# Variants of a minibinder against Cmr5

The target is Cmr5, an archaeal CRISPR type III-B/RAMP module-associated protein.

Target sequence: MDYIDYVIEYGKKLESKKLQCKNIDAFVRRAEDFPSLVAQEGLVPAMTFYYAKAEGKVNNLESAECDEVENEGKGYSVYLMFLTDVLNKFGNIKCNNSLECIKEVRKNELIITRKILPILIEMKKVAKMID

Starting binder sequence: DMPAFARWARRELPDVLARHRDPALRAFVAYQSADVLDFFASHTHTPEQRRFLEGLFEKFLARLVRRYRRSGGRFRPEDPAQ

Co-folded model of the target and the binder:
Amino acid sequence: MDYIDYVIEYGKKLESKKLQCKNIDAFVRRAEDFPSLVAQEGLVPAMTFYYAKAEGKVNNLESAECDEVENEGKGYSVYLMFLTDVLNKFGNIKCNNSLECIKEVRKNELIITRKILPILIEMKKVAKMID
Amino acid sequence: DMPAFARWARRELPDVLARHRDPALRAFVAYQSADVLDFFASHTHTPEQRRFLEGLFEKFLARLVRRYRRSGGRFRPEDPAQ
């Protein structure tokens, strides 16, 4: 799957979630912040920070409670699930949870960052439009 | 070829701006749209994808105008749309 196709399909899920809930401000904020954090600190530190903020939780976008996508202090768990999916599909690694993903990314952090950062930036732009 | 969607968006943006005389509003909307327009210029889209993105872009532009008006013109061009 081309990553632009993936981003657009995820954008459709975000729009559907917005219709189910009041807004998706939390996801938009996480999607805006994460690429900048990667640029400043690196992918592993950025993932570790989001993991800590999510308190180790991951949530599927479609089944997440609306508060998780509406409250700008939240959205870390939903973004981590999105990130896990991107890493498995486009990062050339296999990992089933955030900690496993961090371990795998650490093995080839720079290469994996180059592969996925463009995808995260495009998702940020699509999320901005949906908000 | 500049992607057809980017050309469409460049026409749509002037149409929105033509309905508004305020130069500060026009600068704000143009600035906030720049990275989105770059997304469209950088990629090829299927007709289905294009229709979806056109709908999003129209809603996005309308939202930028509403936010600017509600702020009483206090948003700077570089401020986030949200």
């Amino acid at each position: 799957m081309d990553y632009i196709d993936y981003v657009i399909e995820y954008g459709k899920k975000l729009e559907s979630k917005k219709l189910q809930c009041k807004n998706i401000d939390a996801f938009v904020r996480r999607a805006e912040d994460f690429p900048s954090l990667v640029a400043q600190e690196g992918l592993v530190p950025a993932m570790t920070f989001y993991y800590a903020k999510a308190e180790g939780k991951v949530n599927n976008l479609e089944s997440a409670e609306c508060d998780e996508v509406e409250n700008e202090g939240k959205g870390y768990s939903v973004y981590l699930m999105f990130l896990t999916d991107v890493l498995n599909k486009f990062g050339n690694i296999k990992c089933n949870n955030s900690l496993e993903c961090i371990k795998e990314v650490r093995k080839n952090e720079l290469i994996i960052t180059r592969k996925i950062l463009p995808i995260l930036i495009e998702m940020k732009k699509v999320a901005k439009m949906i908000d | 070829d500049m992607p057809a969607f980017a050309r469409w968006a460049r026409r749509e943006l002037p149409d929105v701006l033509a309905r508004h005389r305020d130069p500060a509003l026009r600068a704000f909307v143009a600035y906030q749209s720049a990275d989105v327009l770059d997304f469209f210029a950088s990629h090829t889209h299927t007709p289905e994808q294009r229709r979806f993105l056109e709908g999003l872009f129209e809603k996005f532009l309308a939202r930028l105008v509403r936010r600017y008006r509600r702020s009483g013109g206090r948003f700077r061009p570089e401020d986030p749309a949200q």

All structures and binding outcomes here are computational predictions, and none has been measured.

## 1. F60W

The binder mutation F60W ranks worse than the starting design, which remains the incumbent. F60, in helix 3, rests against target K128 and M129, whereas the tryptophan mutant cannot be placed reliably on the target. Both side chains are aromatic, so the larger indole may simply fit this site less well.

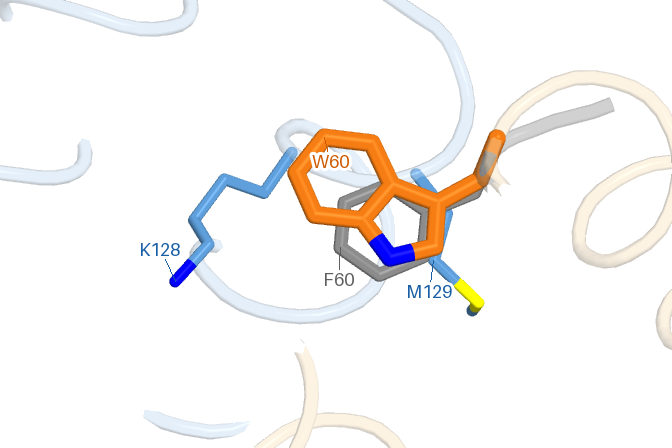
F60W beside target K128 and M129, with the old side chain in gray, the new one in orange and target residues in blue. Only one of the repeated predictions is pictured each time, with dashes for its possible hydrogen bonds; only those that persist from model to model count as bonds in the text.

## 2. Q82K

Q82K leaves the ranking about level and is not kept. The binder's C-terminal glutamine has no lasting contact with the target, while lysine forms salt bridges with target D25 and D131. Meanwhile, binder R63 loses its hydrogen bond to the backbone of target K128. These changes may cancel, or ion pairs at a mobile chain end may be worth little.

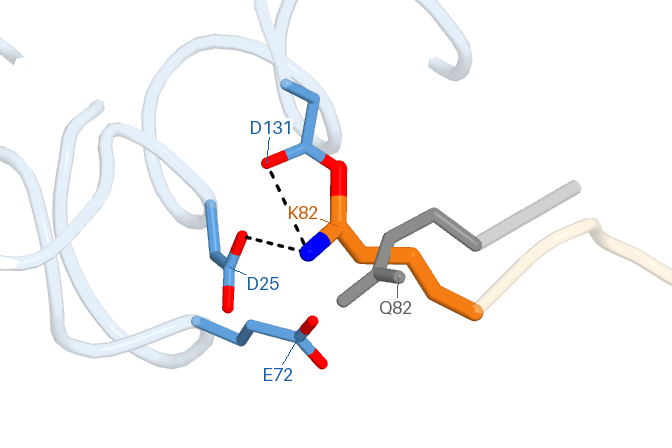
Q82K with target D25, E72 and D131.

## 3. F60P

With F60P, the modelled interaction gets weaker, and no dependable binding pose emerges. Proline removes the ring that lies against target K128 and M129. It also lacks the amide hydrogen needed for regular helical bonding, so lost packing and a distorted helix 3 are both plausible causes.

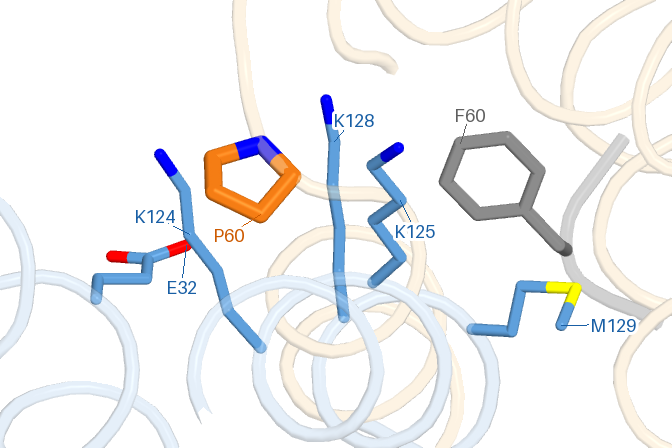
F60P laid onto the incumbent's pose, near target residues including K128 and M129.

## 4. E48D/Q49M

E48D/Q49M gives a predicted loss. In the incumbent's helix 3, E48 forms a salt bridge with target K12, and Q49 hydrogen-bonds to target D5 while touching I8. The mutant's placement is uncertain. Aspartate keeps the charge but shortens the reach, and methionine gives up the hydrogen-bonding amide, so either could be responsible.

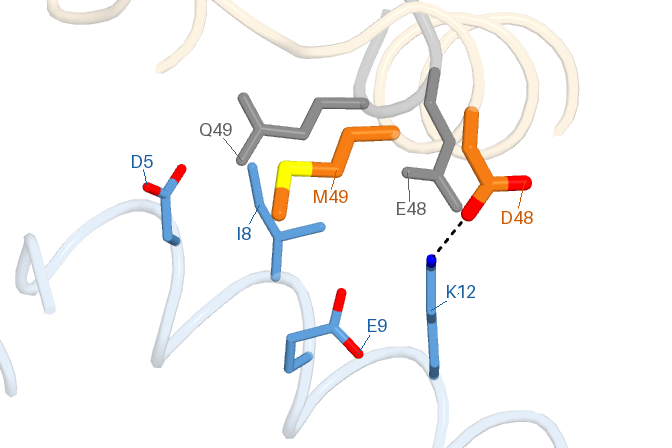
E48D/Q49M with target D5, I8, E9 and K12.

## 5. F39E/R63P

The mutant F39E/R63P ranks worse. Binder F39, in helix 2, lies across target E122, K125 and V126, while binder R63 hydrogen-bonds to the backbone at the target's C-terminal end. The mutant has no reliable pose to inspect. Glutamate would bring a like charge toward target E122, and proline would remove the arginine's bonds and could kink helix 3.

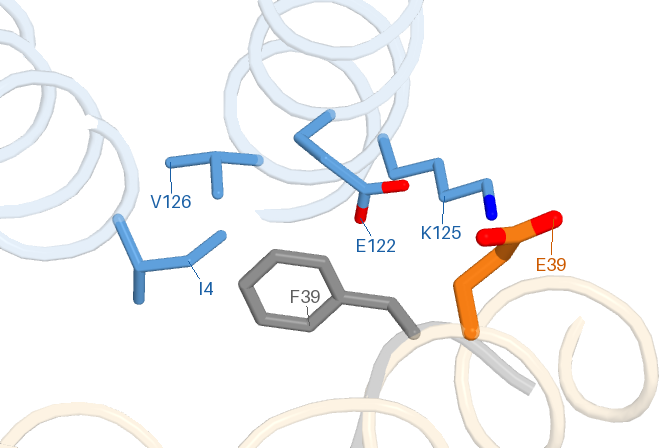
F39E laid onto the incumbent's pose, with target I4, E122, K125 and V126.

## 6. K59I/F60A

K59I/F60A weakens the modelled interaction and leaves the binding geometry unresolved. Isoleucine cannot reproduce the salt bridge from binder K59 to target E15, and alanine is probably too short to cover target K128 and M129 as F60 does. The earlier losses at position 60 make F60A a suspect, but this pair does not isolate it.

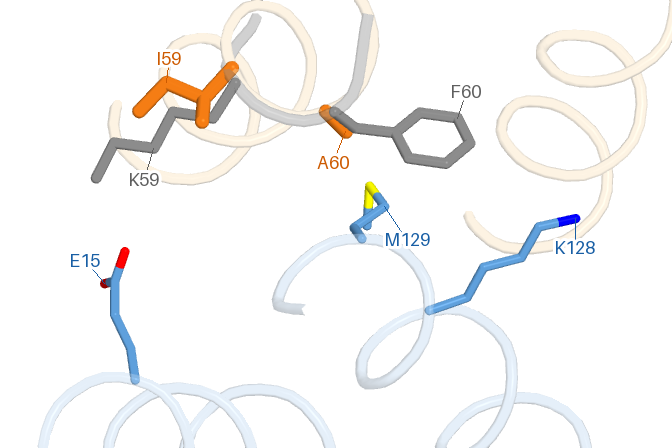
K59I/F60A laid onto the incumbent's pose, with target E15, K128 and M129.

## 7. H45F

H45F brings a large predicted gain and becomes the incumbent. In the loop between binder helices 2 and 3, histidine only grazes target I8, whereas phenylalanine packs against it. Binder F39 also gains contact with target M129. A nonpolar ring probably covers the isoleucine better than polar imidazole does, and is cheaper to withdraw from water.

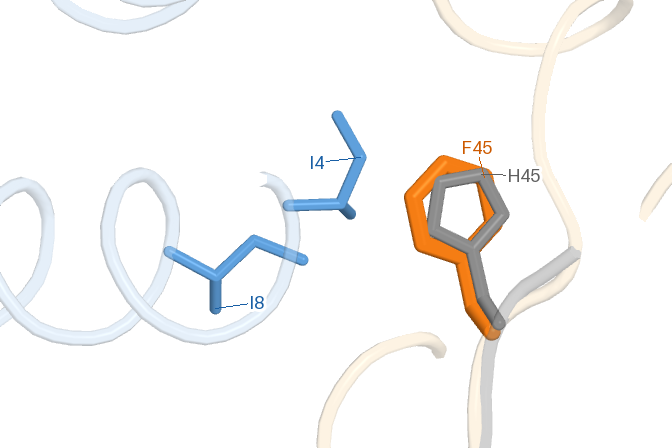
H45F with target I4 and I8.

## 8. F40Y/F60M

Against the new incumbent, F40Y/F60M ranks worse. Both binder positions still touch target M129, but M60 lacks the contact that F60 makes with target K128. The loss could reflect that reduced coverage, the cost of placing a tyrosine hydroxyl in nonpolar surroundings, or both.

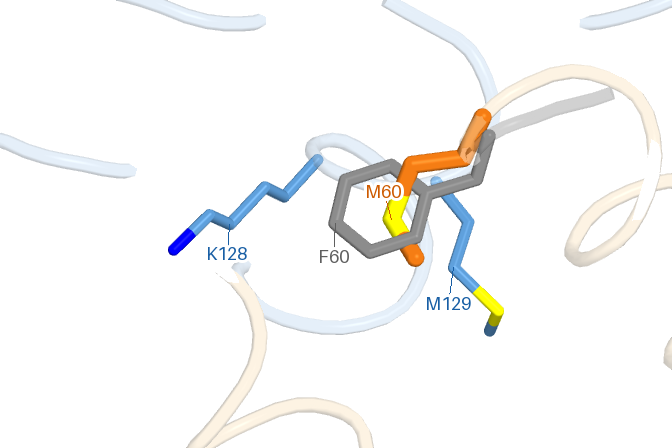
F60M with target K128 and M129.

## 9. H20F

H20F makes no appreciable difference to the ranking and is set aside. Neither residue at this binder loop position holds a contact with the target. The same substitution helps at position 45, which suggests that an added hydrophobic ring pays when it has a target surface to cover.

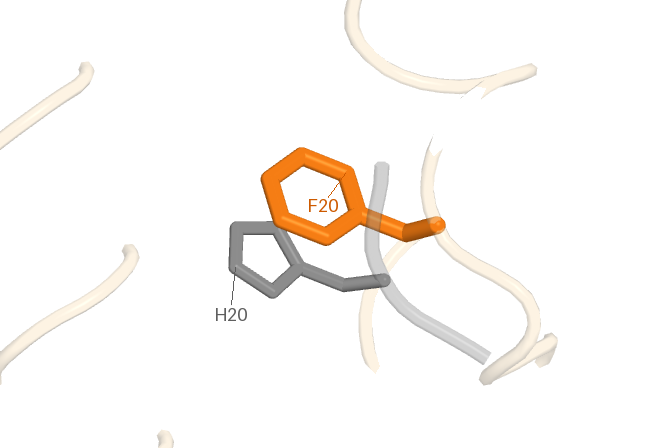
H20F, with no target residue near enough to draw.

## 10. F45D/F60D

F45D/F60D produces a large predicted loss, and the model settles on no convincing complex. The incumbent's rings cover target I8 and M129, respectively. Aspartate is short, charged and costly to bury, so the pair probably undermines hydrophobic packing in separate parts of the interface.

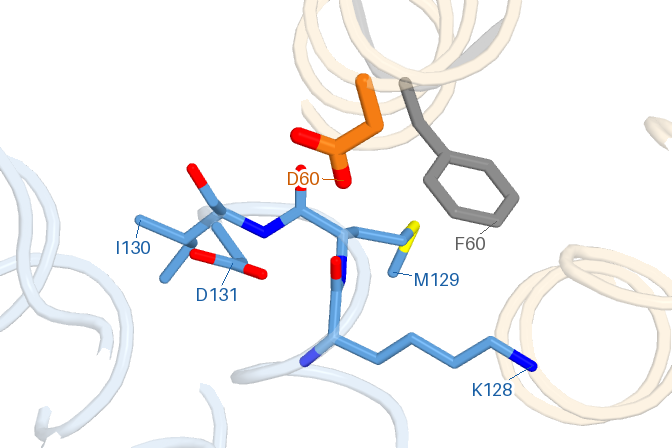
F60D laid onto the incumbent's pose, with target K128, M129, I130 and D131.

## 11. Q49F/R63H

The modelled interaction gets much weaker with Q49F/R63H, and the mutant's pose is uncertain. Phenylalanine cannot replace the hydrogen bond from binder Q49 to target D5. Histidine may be too short to reach the backbone of target M129 and D131, as R63 does. Both mutations put polar contacts at risk, though their shares of the loss are unknown.

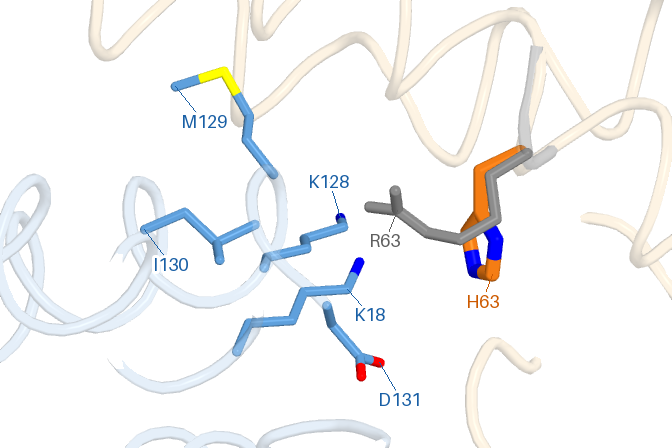
R63H laid onto the incumbent's pose, with target K18 and K128 through D131.

## 12. A4E/Q82N

A4E/Q82N ranks about the same as the incumbent, which stays. Binder position 4, in helix 1, and position 82, at the chain end, make no persistent target contact before or after mutation. A neutral result fits their lack of a role at the interface.

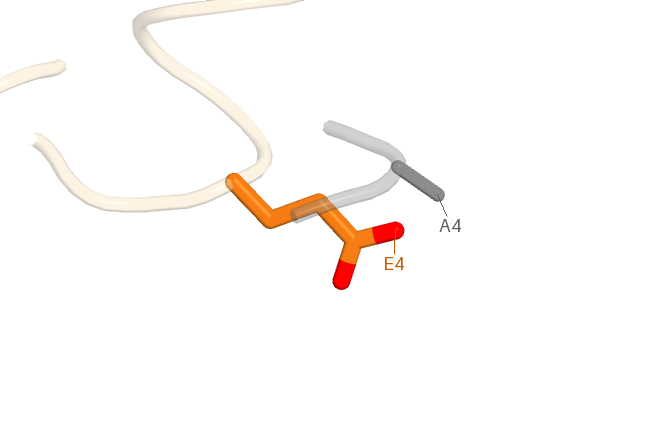
A4E, with the old binder laid onto the new pose and no target residue close enough to show.

## 13. F39L/L53G/F57Y

The triple mutant F39L/L53G/F57Y ranks worse. L39 keeps target K125 and M129 but gives up the phenylalanine's contacts with I4, E122 and V126. G53 loses the leucine's glancing contact with target I8 and M129, while Y57 touches M129 as F57 does.

Nearby binder residues also change partners. V36 gains target K125, F40 moves from target M129 to I4 and V7, H43 loses its hydrogen bond to target E122, and F45 leaves target I8. The smaller side chains may let the interface settle into a poorer fit, but no single mutation can be blamed.

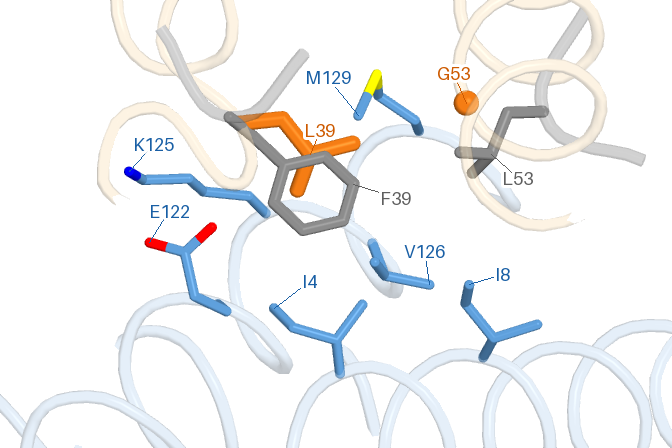
F39L and L53G with target I4, I8, E122, K125, V126 and M129.

## 14. K59N

K59N yields neither a predicted gain nor a loss and is not carried forward. The salt bridge from binder helix 3 to target E15 disappears, and asparagine finds no steady replacement. That ion pair therefore seems to add little, perhaps because water solvates the separate charges nearly as well.

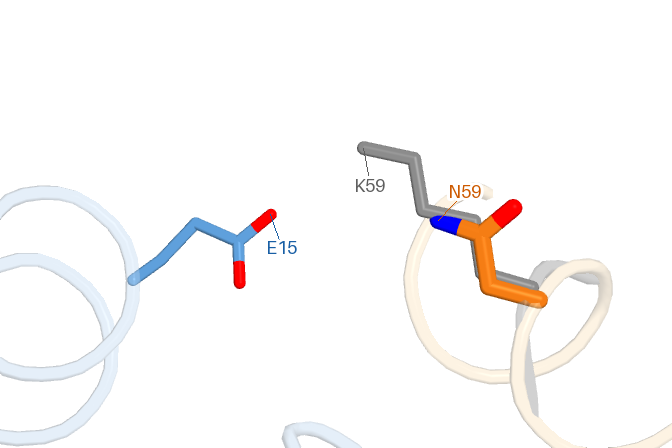
K59N with target E15.

## 15. F39Y/F45L/L56R

F39Y/F45L/L56R ranks far worse, with no trustworthy pose. In the incumbent, L56 sits against target M129 and I130, where an arginine's charge would probably be hard to accommodate. The other mutations add a hydroxyl to the extensively packed ring of binder F39 and remove the ring covering target I8, so any of them may contribute.

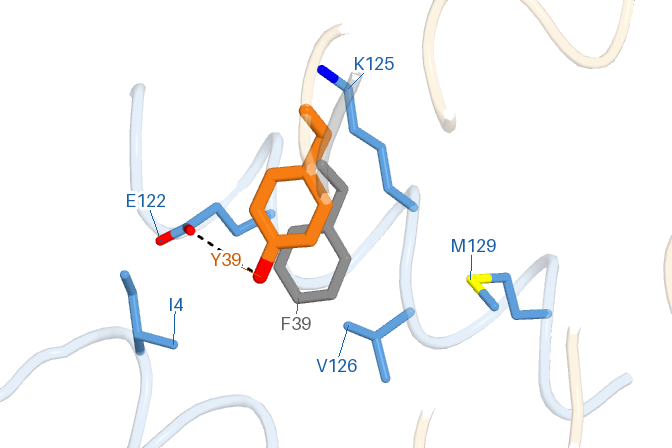
F39Y with target I4, E122, K125, V126 and M129.

## 16. F5L/D15R

F5L/D15R strengthens the modelled interaction, and both mutations join H45F in the incumbent. These positions in binder helix 1 have no steady contact with the target in either design. Elsewhere, binder D38 loses a salt bridge to target K125. The contacts do not explain the gain.

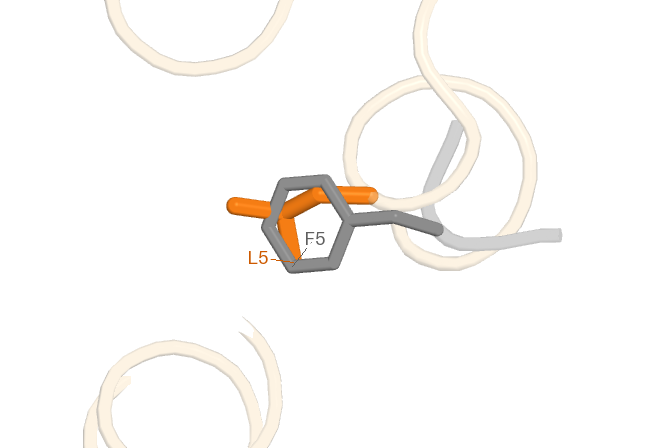
F5L, with no target residue within drawing range.

## 17. P14A/R15D/V36A

P14A/R15D/V36A ranks better and becomes the incumbent, returning position 15 to aspartate. Binder positions 14 and 15 stay off the interface, and A36 touches target M129 as valine does. Binder D38 regains its salt bridge to target K125, though near the like-charged E122, and binder R63 gains a hydrogen bond to the backbone of target I130. Binder Q32, F52 and F57 lose contacts with target K128, G11 and M129, respectively.

Replacing proline may steady helix 1, and a smaller residue at 36 may help helix 2 settle against the target, but neither effect is isolated.

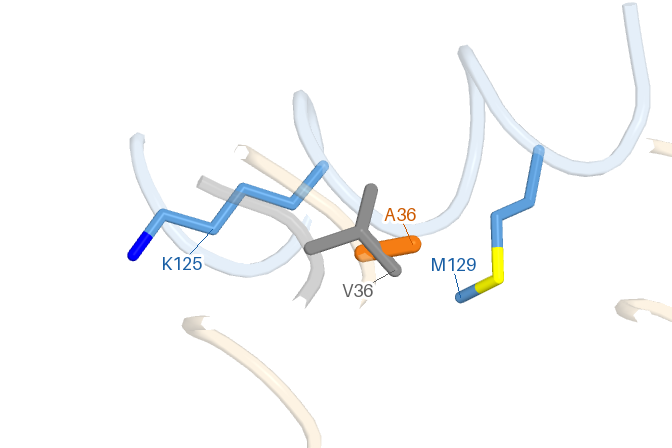
V36A with target K125 and M129.

## 18. A36H/F40V/Q49I

A36H/F40V/Q49I leads to a large predicted loss, and the binder's placement becomes unreliable. Binder A36 and F40 both meet target M129, so histidine may crowd that site while valine leaves a gap. Isoleucine at 49 could still touch target I8, but its side chain cannot hydrogen-bond to target D5.

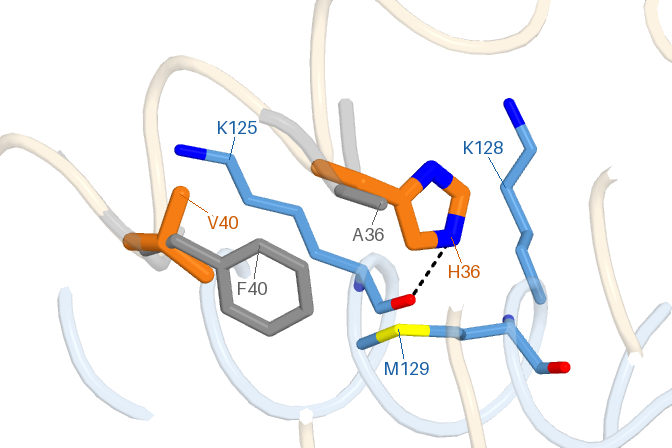
A36H and F40V with target K125, K128 and M129.

## 19. H43I/F45W/F52R

With H43I/F45W/F52R, the modelled interaction gets far weaker and no clear pose results. Isoleucine cannot keep the hydrogen bond from binder H43 to target E122, and tryptophan may be too bulky where F45 meets target I4 and I8. Arginine replaces the F52 ring lying on target I8 and K12, and could be repelled by that lysine. The incumbent stands.

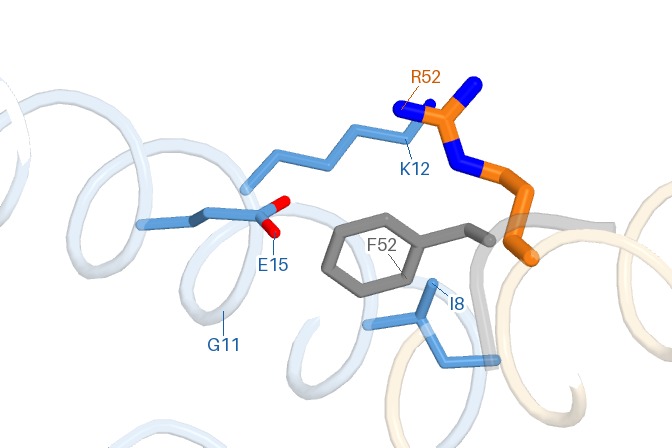
F52R with target I8, G11, K12 and E15.

## The final design and what Cmr5 favors

The best design is the mutant from trial 17, which carries F5L/P14A/V36A/H45F relative to the start. It ranks far better than the starting design, and its interface is predicted with confidence.

Final binder sequence: DMPALARWARRELADVLARHRDPALRAFVAYQSADALDFFASHTFTPEQRRFLEGLFEKFLARLVRRYRRSGGRFRPEDPAQ

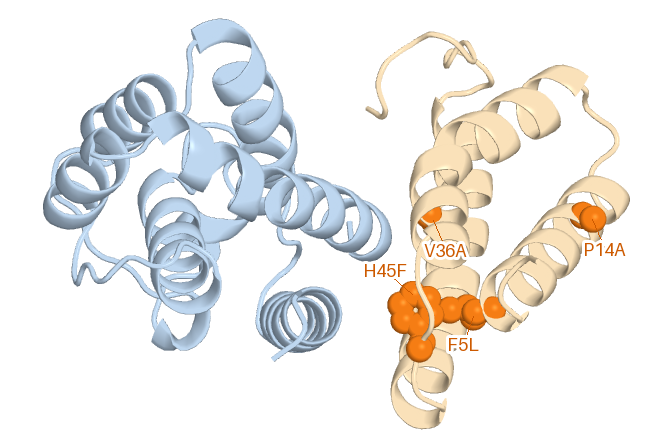
The whole final complex, with the target in pale blue, the binder in pale orange and side chains that differ from the start as orange spheres.

The predictions favor nonpolar coverage of the target's N-terminal and C-terminal helices. Binder F45 covers target I4 and I8, and binder F52 meets I8 and K12. Binder A36, F40, L56 and F60 gather around target M129, while binder F39 lies across target E122, K125 and V126. Single mutations support phenylalanine at 45 and 60. The case for phenylalanine at 39, 40 and 52, leucine at 56 and a small side chain at 36 rests on combined mutations.

Around this core, the favored designs keep hydrogen-bonding side chains: H43 for target E122, Q49 for target D5, and the long R63 for the target's C-terminal backbone. Acidic binder residues D35, D38 and E48 pair with target K128, K125 and K12, although adding salt bridges at position 82 or removing the one at 59 changes little. The predictions argue against charges on the hydrophobic patches, proline in helix 3, and enlarging or trimming the contacting rings.